User: The target is a protein from Photorhabdus luminescens subsp. laumondii TTO1, encoded in genome segment 11/17, and the binder is an 85-residue minibinder.

Target sequence: MKTGIFTPYIPKDAISCVQYLRDDEGNDWYQIQEKFLEETIKFTFNKDGVITSISKDISSLFPIHLSVAELAPEDVPTEIIITDGWFFDGEKIIKRIYTLEEQRQQEKNQKSEKMIAANEVIQPLQDAIDLGIATNKEKALLLEWKRYRVSLNRIDTSLASEIIWPEQPK

Starting design: MLEEIKRHFPDFKYIRRLEYYDAEGRFLIEYIFRKDNKVDLYVVYNGFWMVKFYNRVRKIFFHLAPESLEEAVRGVEKFIYVQFN

The predicted pose of the binder on its target:
Amino acid sequence: MKTGIFTPYIPKDAISCVQYLRDDEGNDWYQIQEKFLEETIKFTFNKDGVITSISKDISSLFPIHLSVAELAPEDVPTEIIITDGWFFDGEKIIKRIYTLEEQRQQEKNQKSEKMIAANEVIQPLQDAIDLGIATNKEKALLLEWKRYRVSLNRIDTSLASEIIWPEQPK
Amino acid sequence: MLEEIKRHFPDFKYIRRLEYYDAEGRFLIEYIFRKDNKVDLYVVYNGFWMVKFYNRVRKIFFHLAPESLEEAVRGVEKFIYVQFN
Repeated sequence: MKTGIFTPYIPKDAISCVQYLRDDEGNDWYQIQEKFLEETIKFTFNKDGVITSISKDISSLFPIHLSVAELAPEDVPTEIIITDGWFFDGEKIIKRIYTLEEQRQQEKNQKSEKMIAANEVIQPLQDAIDLGIATNKEKALLLEWKRYRVSLNRIDTSLASEIIWPEQPK
Repeated sequence: MLEEIKRHFPDFKYIRRLEYYDAEGRFLIEYIFRKDNKVDLYVVYNGFWMVKFYNRVRKIFFHLAPESLEEAVRGVEKFIYVQFN
């Protein structure tokens, strides 16, 4: 069973303060629940197919601006309970596939975090050099971290291609 | 807040409260009440009222969004009548 997208509505015989939902095919949420099989896994998903909640009990779901579907338990990944990022393609639940733009943003964030970490290591080493008190070990380490930071900075996170991250110095 | 909710629902027995963080990380306190082994109410206030009505006979949750406890009382009383008559 798979529904349209539910939105709030007010039926003719609405009871005060009760929230009602109707999908884009005209199905009332409370009435359509009996059409779902008892033994299936029910889940909500948004317009992009991202799964937002999961239950064996259809009544525990309240799909505001969401669609609802069901699958046999054997067709639901067992790790879905303990991990996020699942997608319903209309037939199967698969690991969420990030858009190109989302991937670029994730990689941009990763680059930023790695750059910040490198700067935190480099700054005190550079201070020791500037004061003329750096040991030979500190000088060597600074060179390795500066090479690493240069390599990080040259990575172009606007490309869709796989990024090869430079190996961090010890 | 528990005593105010109790005053509005004198026919319900207070069962327990739950304290948890929602998916957005907000701390919530949920008060649970029961009437006649047929109805459970789950009452939360987070700047607005959220009430879940559980029909224990049918095993179905209904969702209420009253603007006040007074509206919640009227809605619950009417809904009990509809569900069990």

How does this design sit on the target?

Reply: All the structures and binding effects here are computed, not measured. The binder's fifth strand and the following loop lie along the target, with binder His63 and Ala65 making backbone-to-backbone hydrogen bonds to target Gln19 and Cys17, respectively. Binder Phe61 rests on target Ser59, binder Phe62 on target Tyr30, and binder Leu64 on target Cys17 and Val18. The binder's second helix covers the target loop from Ile15 to Val18.

Each trial is compared with the parent sequence, meaning the best design up to that point.

User: What does Lys78→Leu do to the binder?

Reply: Predicted affinity falls. Lys78, in the second helix, lies against target Ile15, and with leucine the binder cannot be placed reliably. Leucine would ordinarily suit such a nonpolar neighbour, so this contact does not explain the loss.

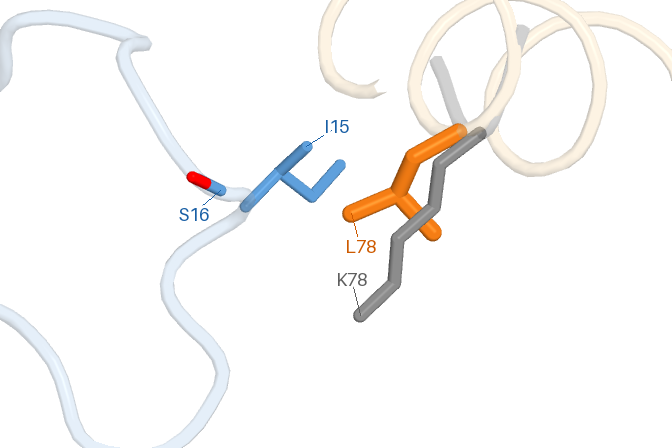
Lys78→Leu overlaid on the parent's pose near target Ile15 and Ser16, with the old side chain in gray, the new one in orange and target residues in blue. In every panel, a dashed line is a polar contact in that particular model; only those that persist from model to model count as bonds in the text.

User: What about His63→Val?

Reply: This is expected to be a much weaker binder. His63 bonds through its backbone to target Gln19 and Tyr30 and leans on target Phe62. The valine variant has no dependable pose, perhaps because a small branched side chain cannot replace a flat ring.

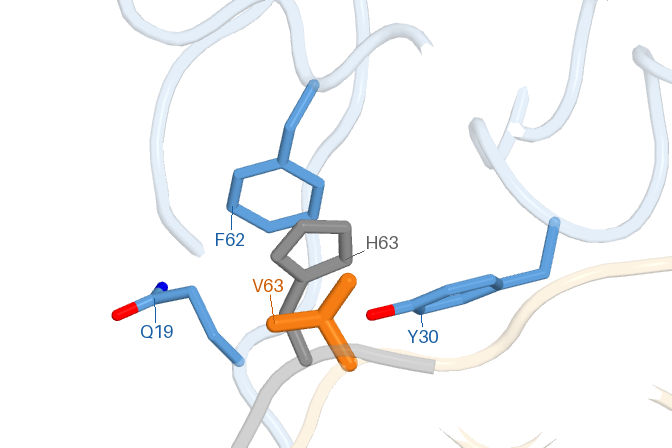
His63→Val, shown with target Gln19, Tyr30 and Phe62.

User: And His63→Ile?

Reply: Computed binding goes down, though less than with valine. Isoleucine offers more nonpolar surface for target Phe62, yet the binder's placement is again uncertain. Hydrophobicity alone seems insufficient here.

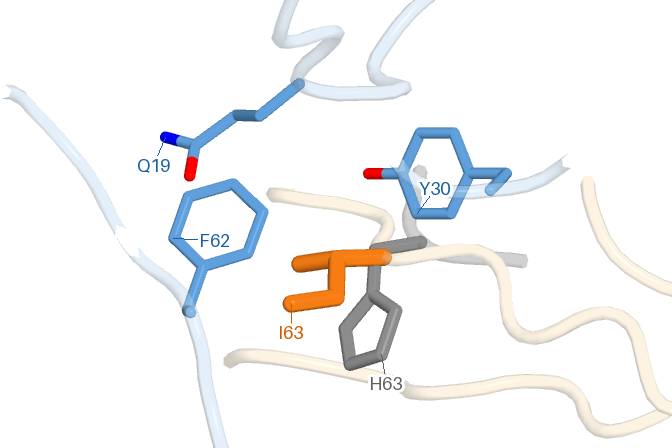
His63→Ile beside target Gln19, Tyr30 and Phe62.

User: How does His63→Asn fare?

Reply: The mutation is expected to hurt. Asparagine can mimic some of histidine's side-chain hydrogen bonding, but the bonds at this position come from the backbone. No clear pose emerges, which suggests that polarity does not replace the contact with target Phe62.

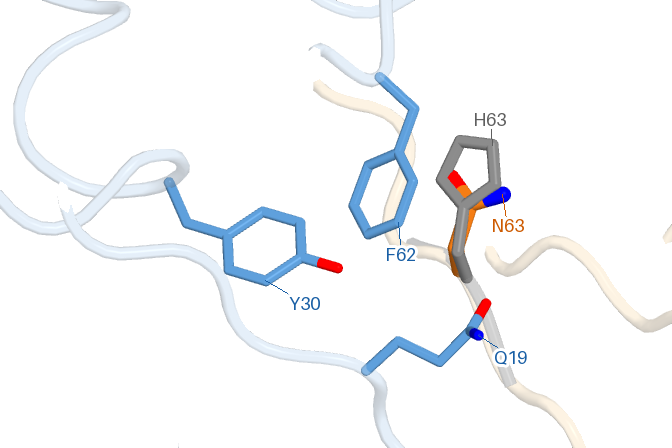
His63→Asn, with target Gln19, Tyr30 and Phe62 drawn.

User: What happens with Ala65→Trp, in the binder's loop?

Reply: Predicted affinity decreases sharply. Ala65 sits against target Gln19 while its backbone pairs with target Cys17. The variant's contacts cannot be read with confidence, but tryptophan is plausibly too bulky where the two backbones come so close.

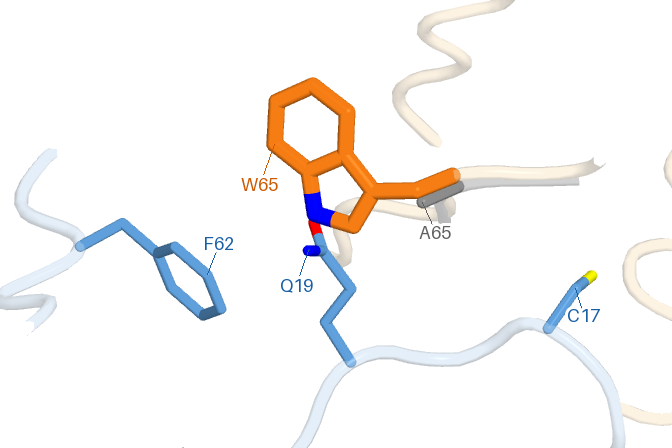
Ala65→Trp superimposed on the parent's pose, near target Cys17, Gln19 and Phe62.

User: And Glu71→Asp, in the second helix?

Reply: Computed binding goes down steeply. Glu71 hydrogen-bonds to target Ser16 and touches target Cys17, whereas the aspartate variant finds no convincing position. Aspartate keeps the charge but is one carbon shorter, so reach probably matters.

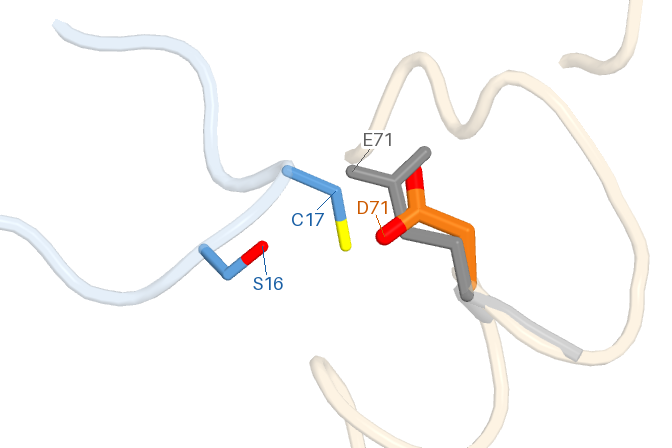
Glu71→Asp laid onto the parent's pose, beside target Ser16 and Cys17.

User: What does His63→Gln give?

Reply: It is expected to be a far weaker binder. Glutamine has roughly histidine's reach, but it is flexible and has no ring to set against target Phe62. The pose is unresolved, as with the other ringless replacements, and the starting design remains the parent sequence.

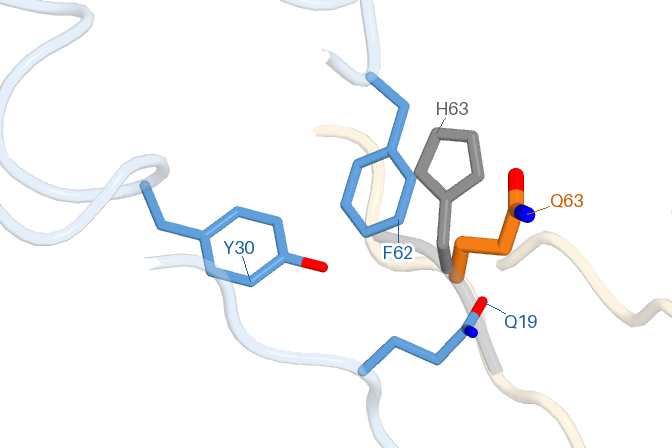
His63→Gln overlaid on the parent's pose, with target Gln19, Tyr30 and Phe62.

User: How about Phe61→Arg?

Reply: Predicted affinity rises. Phe61 rests on target Ser59 and bonds to it through the binder's backbone. Arginine still lies against that serine, hydrogen-bonds to the serine's backbone and adds a salt bridge with target Asp57. A positive charge likely suits this polar, acidic patch better than a phenyl ring does, even though binder Val82 loses contact with target Ile15. Arg61 joins the parent sequence.

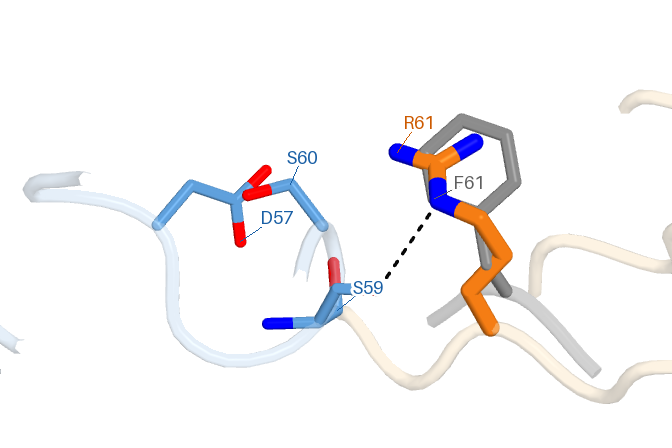
Phe61→Arg, shown with target Asp57, Ser59 and Ser60.

User: With Arg61 in place, what does Lys78→Leu do?

Reply: Predicted affinity is essentially unchanged. Leucine lies against target Ile15 as lysine does, so either hydrocarbon chain seems adequate. The mutation's effect apparently depends on the surrounding design, and Lys78 stays.

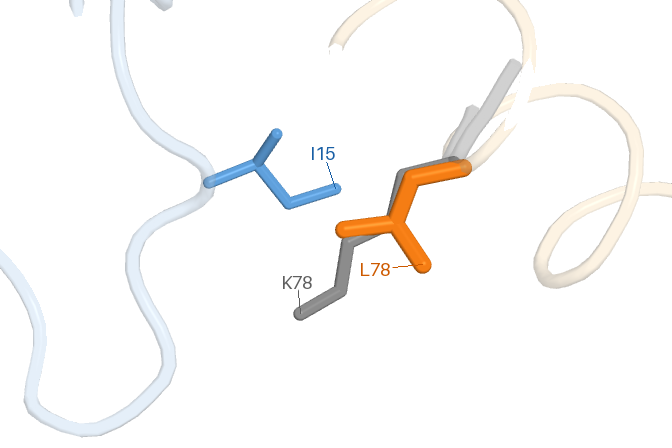
Lys78→Leu next to target Ile15.

User: What about Leu64→Asn?

Reply: This is expected to hurt badly. Leu64 covers target Cys17 and Val18, and with asparagine there is no trustworthy pose. A shorter, polar side chain is probably a poor match for that nonpolar surface.

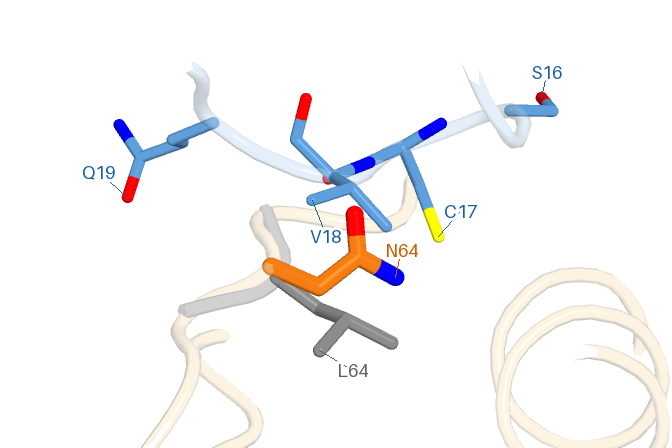
Leu64→Asn laid onto the parent's pose, near target Ser16, Cys17, Val18 and Gln19.

User: And Leu64→Lys?

Reply: Predicted affinity falls a long way, and the binder's position is again in doubt. Lysine is long enough to reach target Cys17 and Val18, but taking leucine's place would likely mean burying a charge.

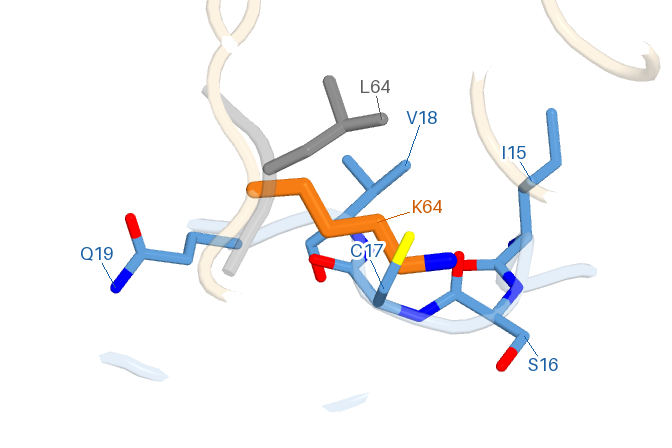
Leu64→Lys superimposed on the parent's pose, along target Ile15 to Gln19.

User: What is the effect of Ile60→Asn?

Reply: Computed binding goes down substantially. In the parent sequence, Ile60 on the fifth strand leans on target Glu34, whereas asparagine only grazes target Ser59. Binder Arg61 also loses its hydrogen bond to that serine's backbone. Isoleucine favors strands more than asparagine does, so it may help hold its neighbour in position.

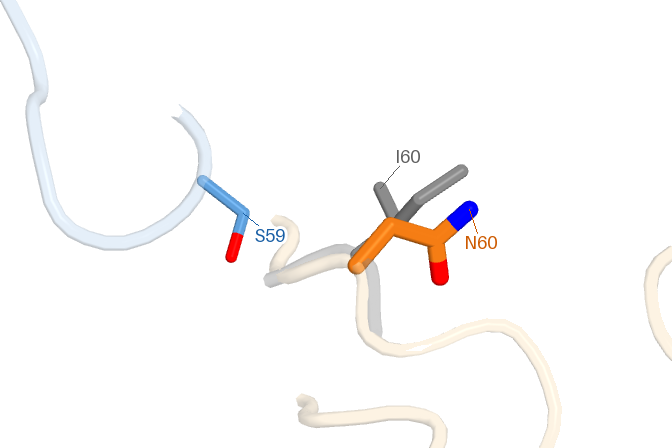
Ile60→Asn near target Ser59, with the parent binder laid onto the variant's pose.

User: How does Asn37→Gly compare?

Reply: Predicted affinity stays about level. Neither residue keeps a consistent contact with the target from this binder loop, and Asn37 is retained.

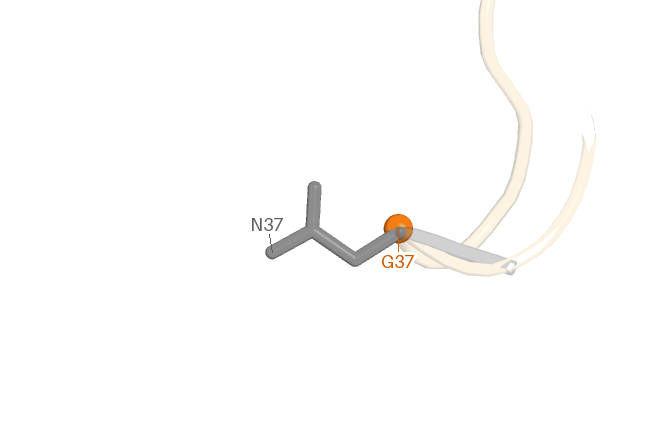
Asn37→Gly, with the parent binder laid onto the variant's pose and no target residue close enough to draw.

User: What does His63→Phe do?

Reply: It is expected to help. Phenylalanine keeps the backbone hydrogen bonds to target Gln19 and Tyr30 and still meets target Phe62. Since the partners are the same, the reason is an inference: a flat ring seems to matter, and a nonpolar one may fit the target's phenylalanine better. That agrees with the losses for valine, isoleucine, asparagine and glutamine. Phe63 is carried forward alongside Arg61.

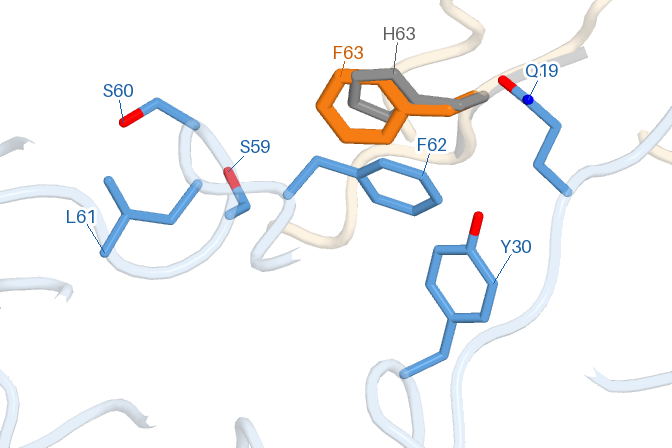
His63→Phe among target Gln19, Tyr30, Ser59, Ser60, Leu61 and Phe62.

User: And Arg61→Ser?

Reply: Predicted affinity decreases greatly. Arg61 forms a salt bridge with target Asp57 and a hydrogen bond with target Ser59, while the serine variant cannot be positioned with any certainty. Serine presumably lacks both the length and the charge needed to engage the aspartate.

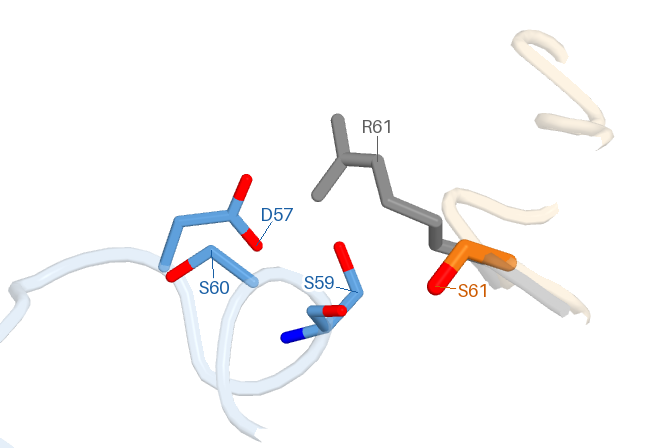
Arg61→Ser overlaid on the parent's pose, with target Asp57, Ser59 and Ser60.

User: With Phe63 next door, how does Leu64→Lys fare?

Reply: The variant is expected to be a much weaker binder here too. Leucine's contacts with target Cys17 and Val18 give way to an uncertain pose, strengthening the inference that this spot needs a nonpolar side chain.

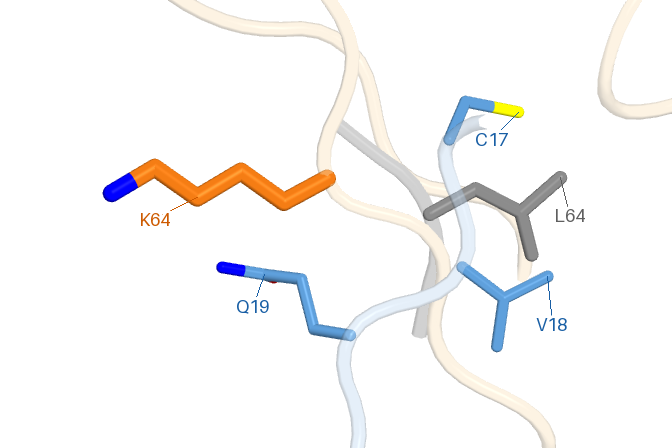
Leu64→Lys laid onto the parent's pose, beside target Cys17, Val18 and Gln19.

User: What about Tyr81→Lys?

Reply: Computed binding hardly moves. Although position 81 belongs to the binder's second helix, neither tyrosine nor lysine engages the target in a lasting way. The parent sequence keeps Tyr81.

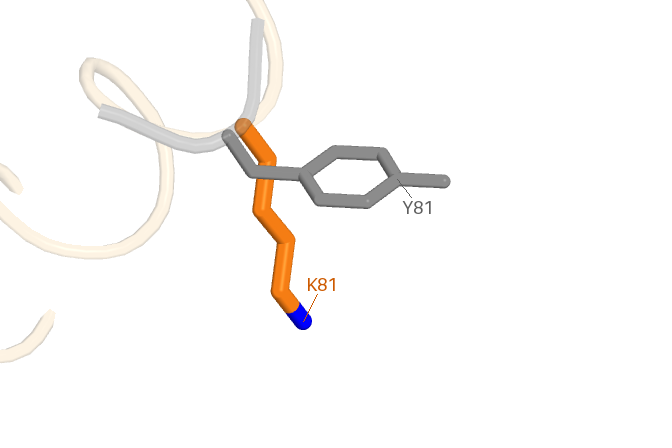
Tyr81→Lys, with no target residue near enough to show.

User: What happens with Phe79→Leu?

Reply: Predicted affinity increases by a large margin. From the second helix, leucine nestles against target Ile15 and Val18, the same partners that phenylalanine has, so the contacts alone do not explain the gain. A smaller aliphatic side chain may fit more snugly against these branched residues. Leu79 enters the parent sequence.

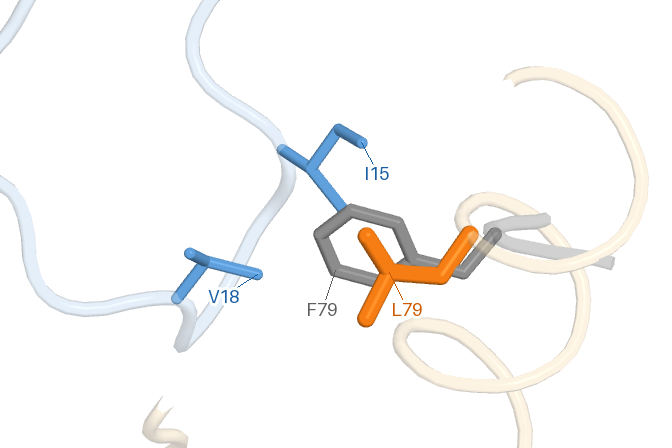
Phe79→Leu, shown with target Ile15 and Val18.

User: Which design ranks highest overall?

Reply: The one carrying Phe61→Arg + His63→Phe + Phe79→Leu. It is expected to be a far stronger binder than the starting design, and its interface is modelled with confidence.

Its sequence is: MLEEIKRHFPDFKYIRRLEYYDAEGRFLIEYIFRKDNKVDLYVVYNGFWMVKFYNRVRKIRFFLAPESLEEAVRGVEKLIYVQFN

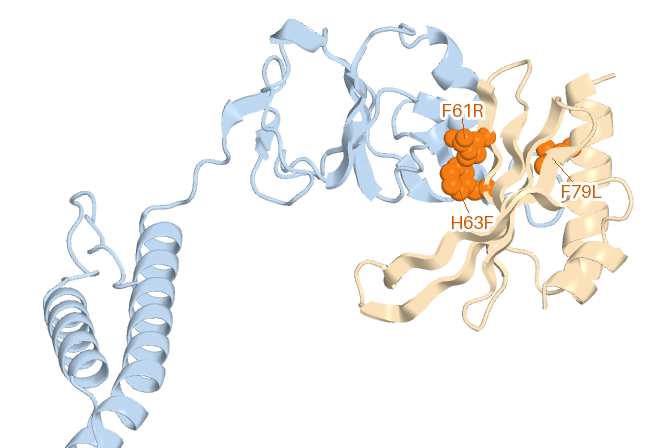
The whole final complex, with the target in pale blue, the binder in pale orange and the side chains that differ from the start as orange spheres.

User: So what does this target want from a binder?

Reply: The predictions favor a strand and loop that pair with the backbone of target Gln19 and Cys17 through binder positions 63 and 65. Position 63 does best with an aromatic ring against target Phe62, phenylalanine ahead of histidine, and position 65 does much better with alanine than with tryptophan. Leucines at binder positions 64 and 79 suit the nonpolar patch formed by target Ile15, Cys17 and Val18. In the top design, binder Ile60 and Phe62 also lie against target Tyr30.

Around this core, the predictions favor long, charged side chains: binder Arg61 for target Asp57 and Ser59, and binder Glu71 for target Ser16. Binder Lys59 also forms a salt bridge with target Glu38, though no trial tests it.

They argue against shortening binder residues 61 or 71, removing the ring at 63, putting a polar or charged residue at 64, placing asparagine at 60, or adding great bulk at 65. Binder position 78 accepts leucine once Arg61 is present but gains nothing from it, and the mutations tried away from the interface, at 37 and 81, leave predicted affinity about where it is.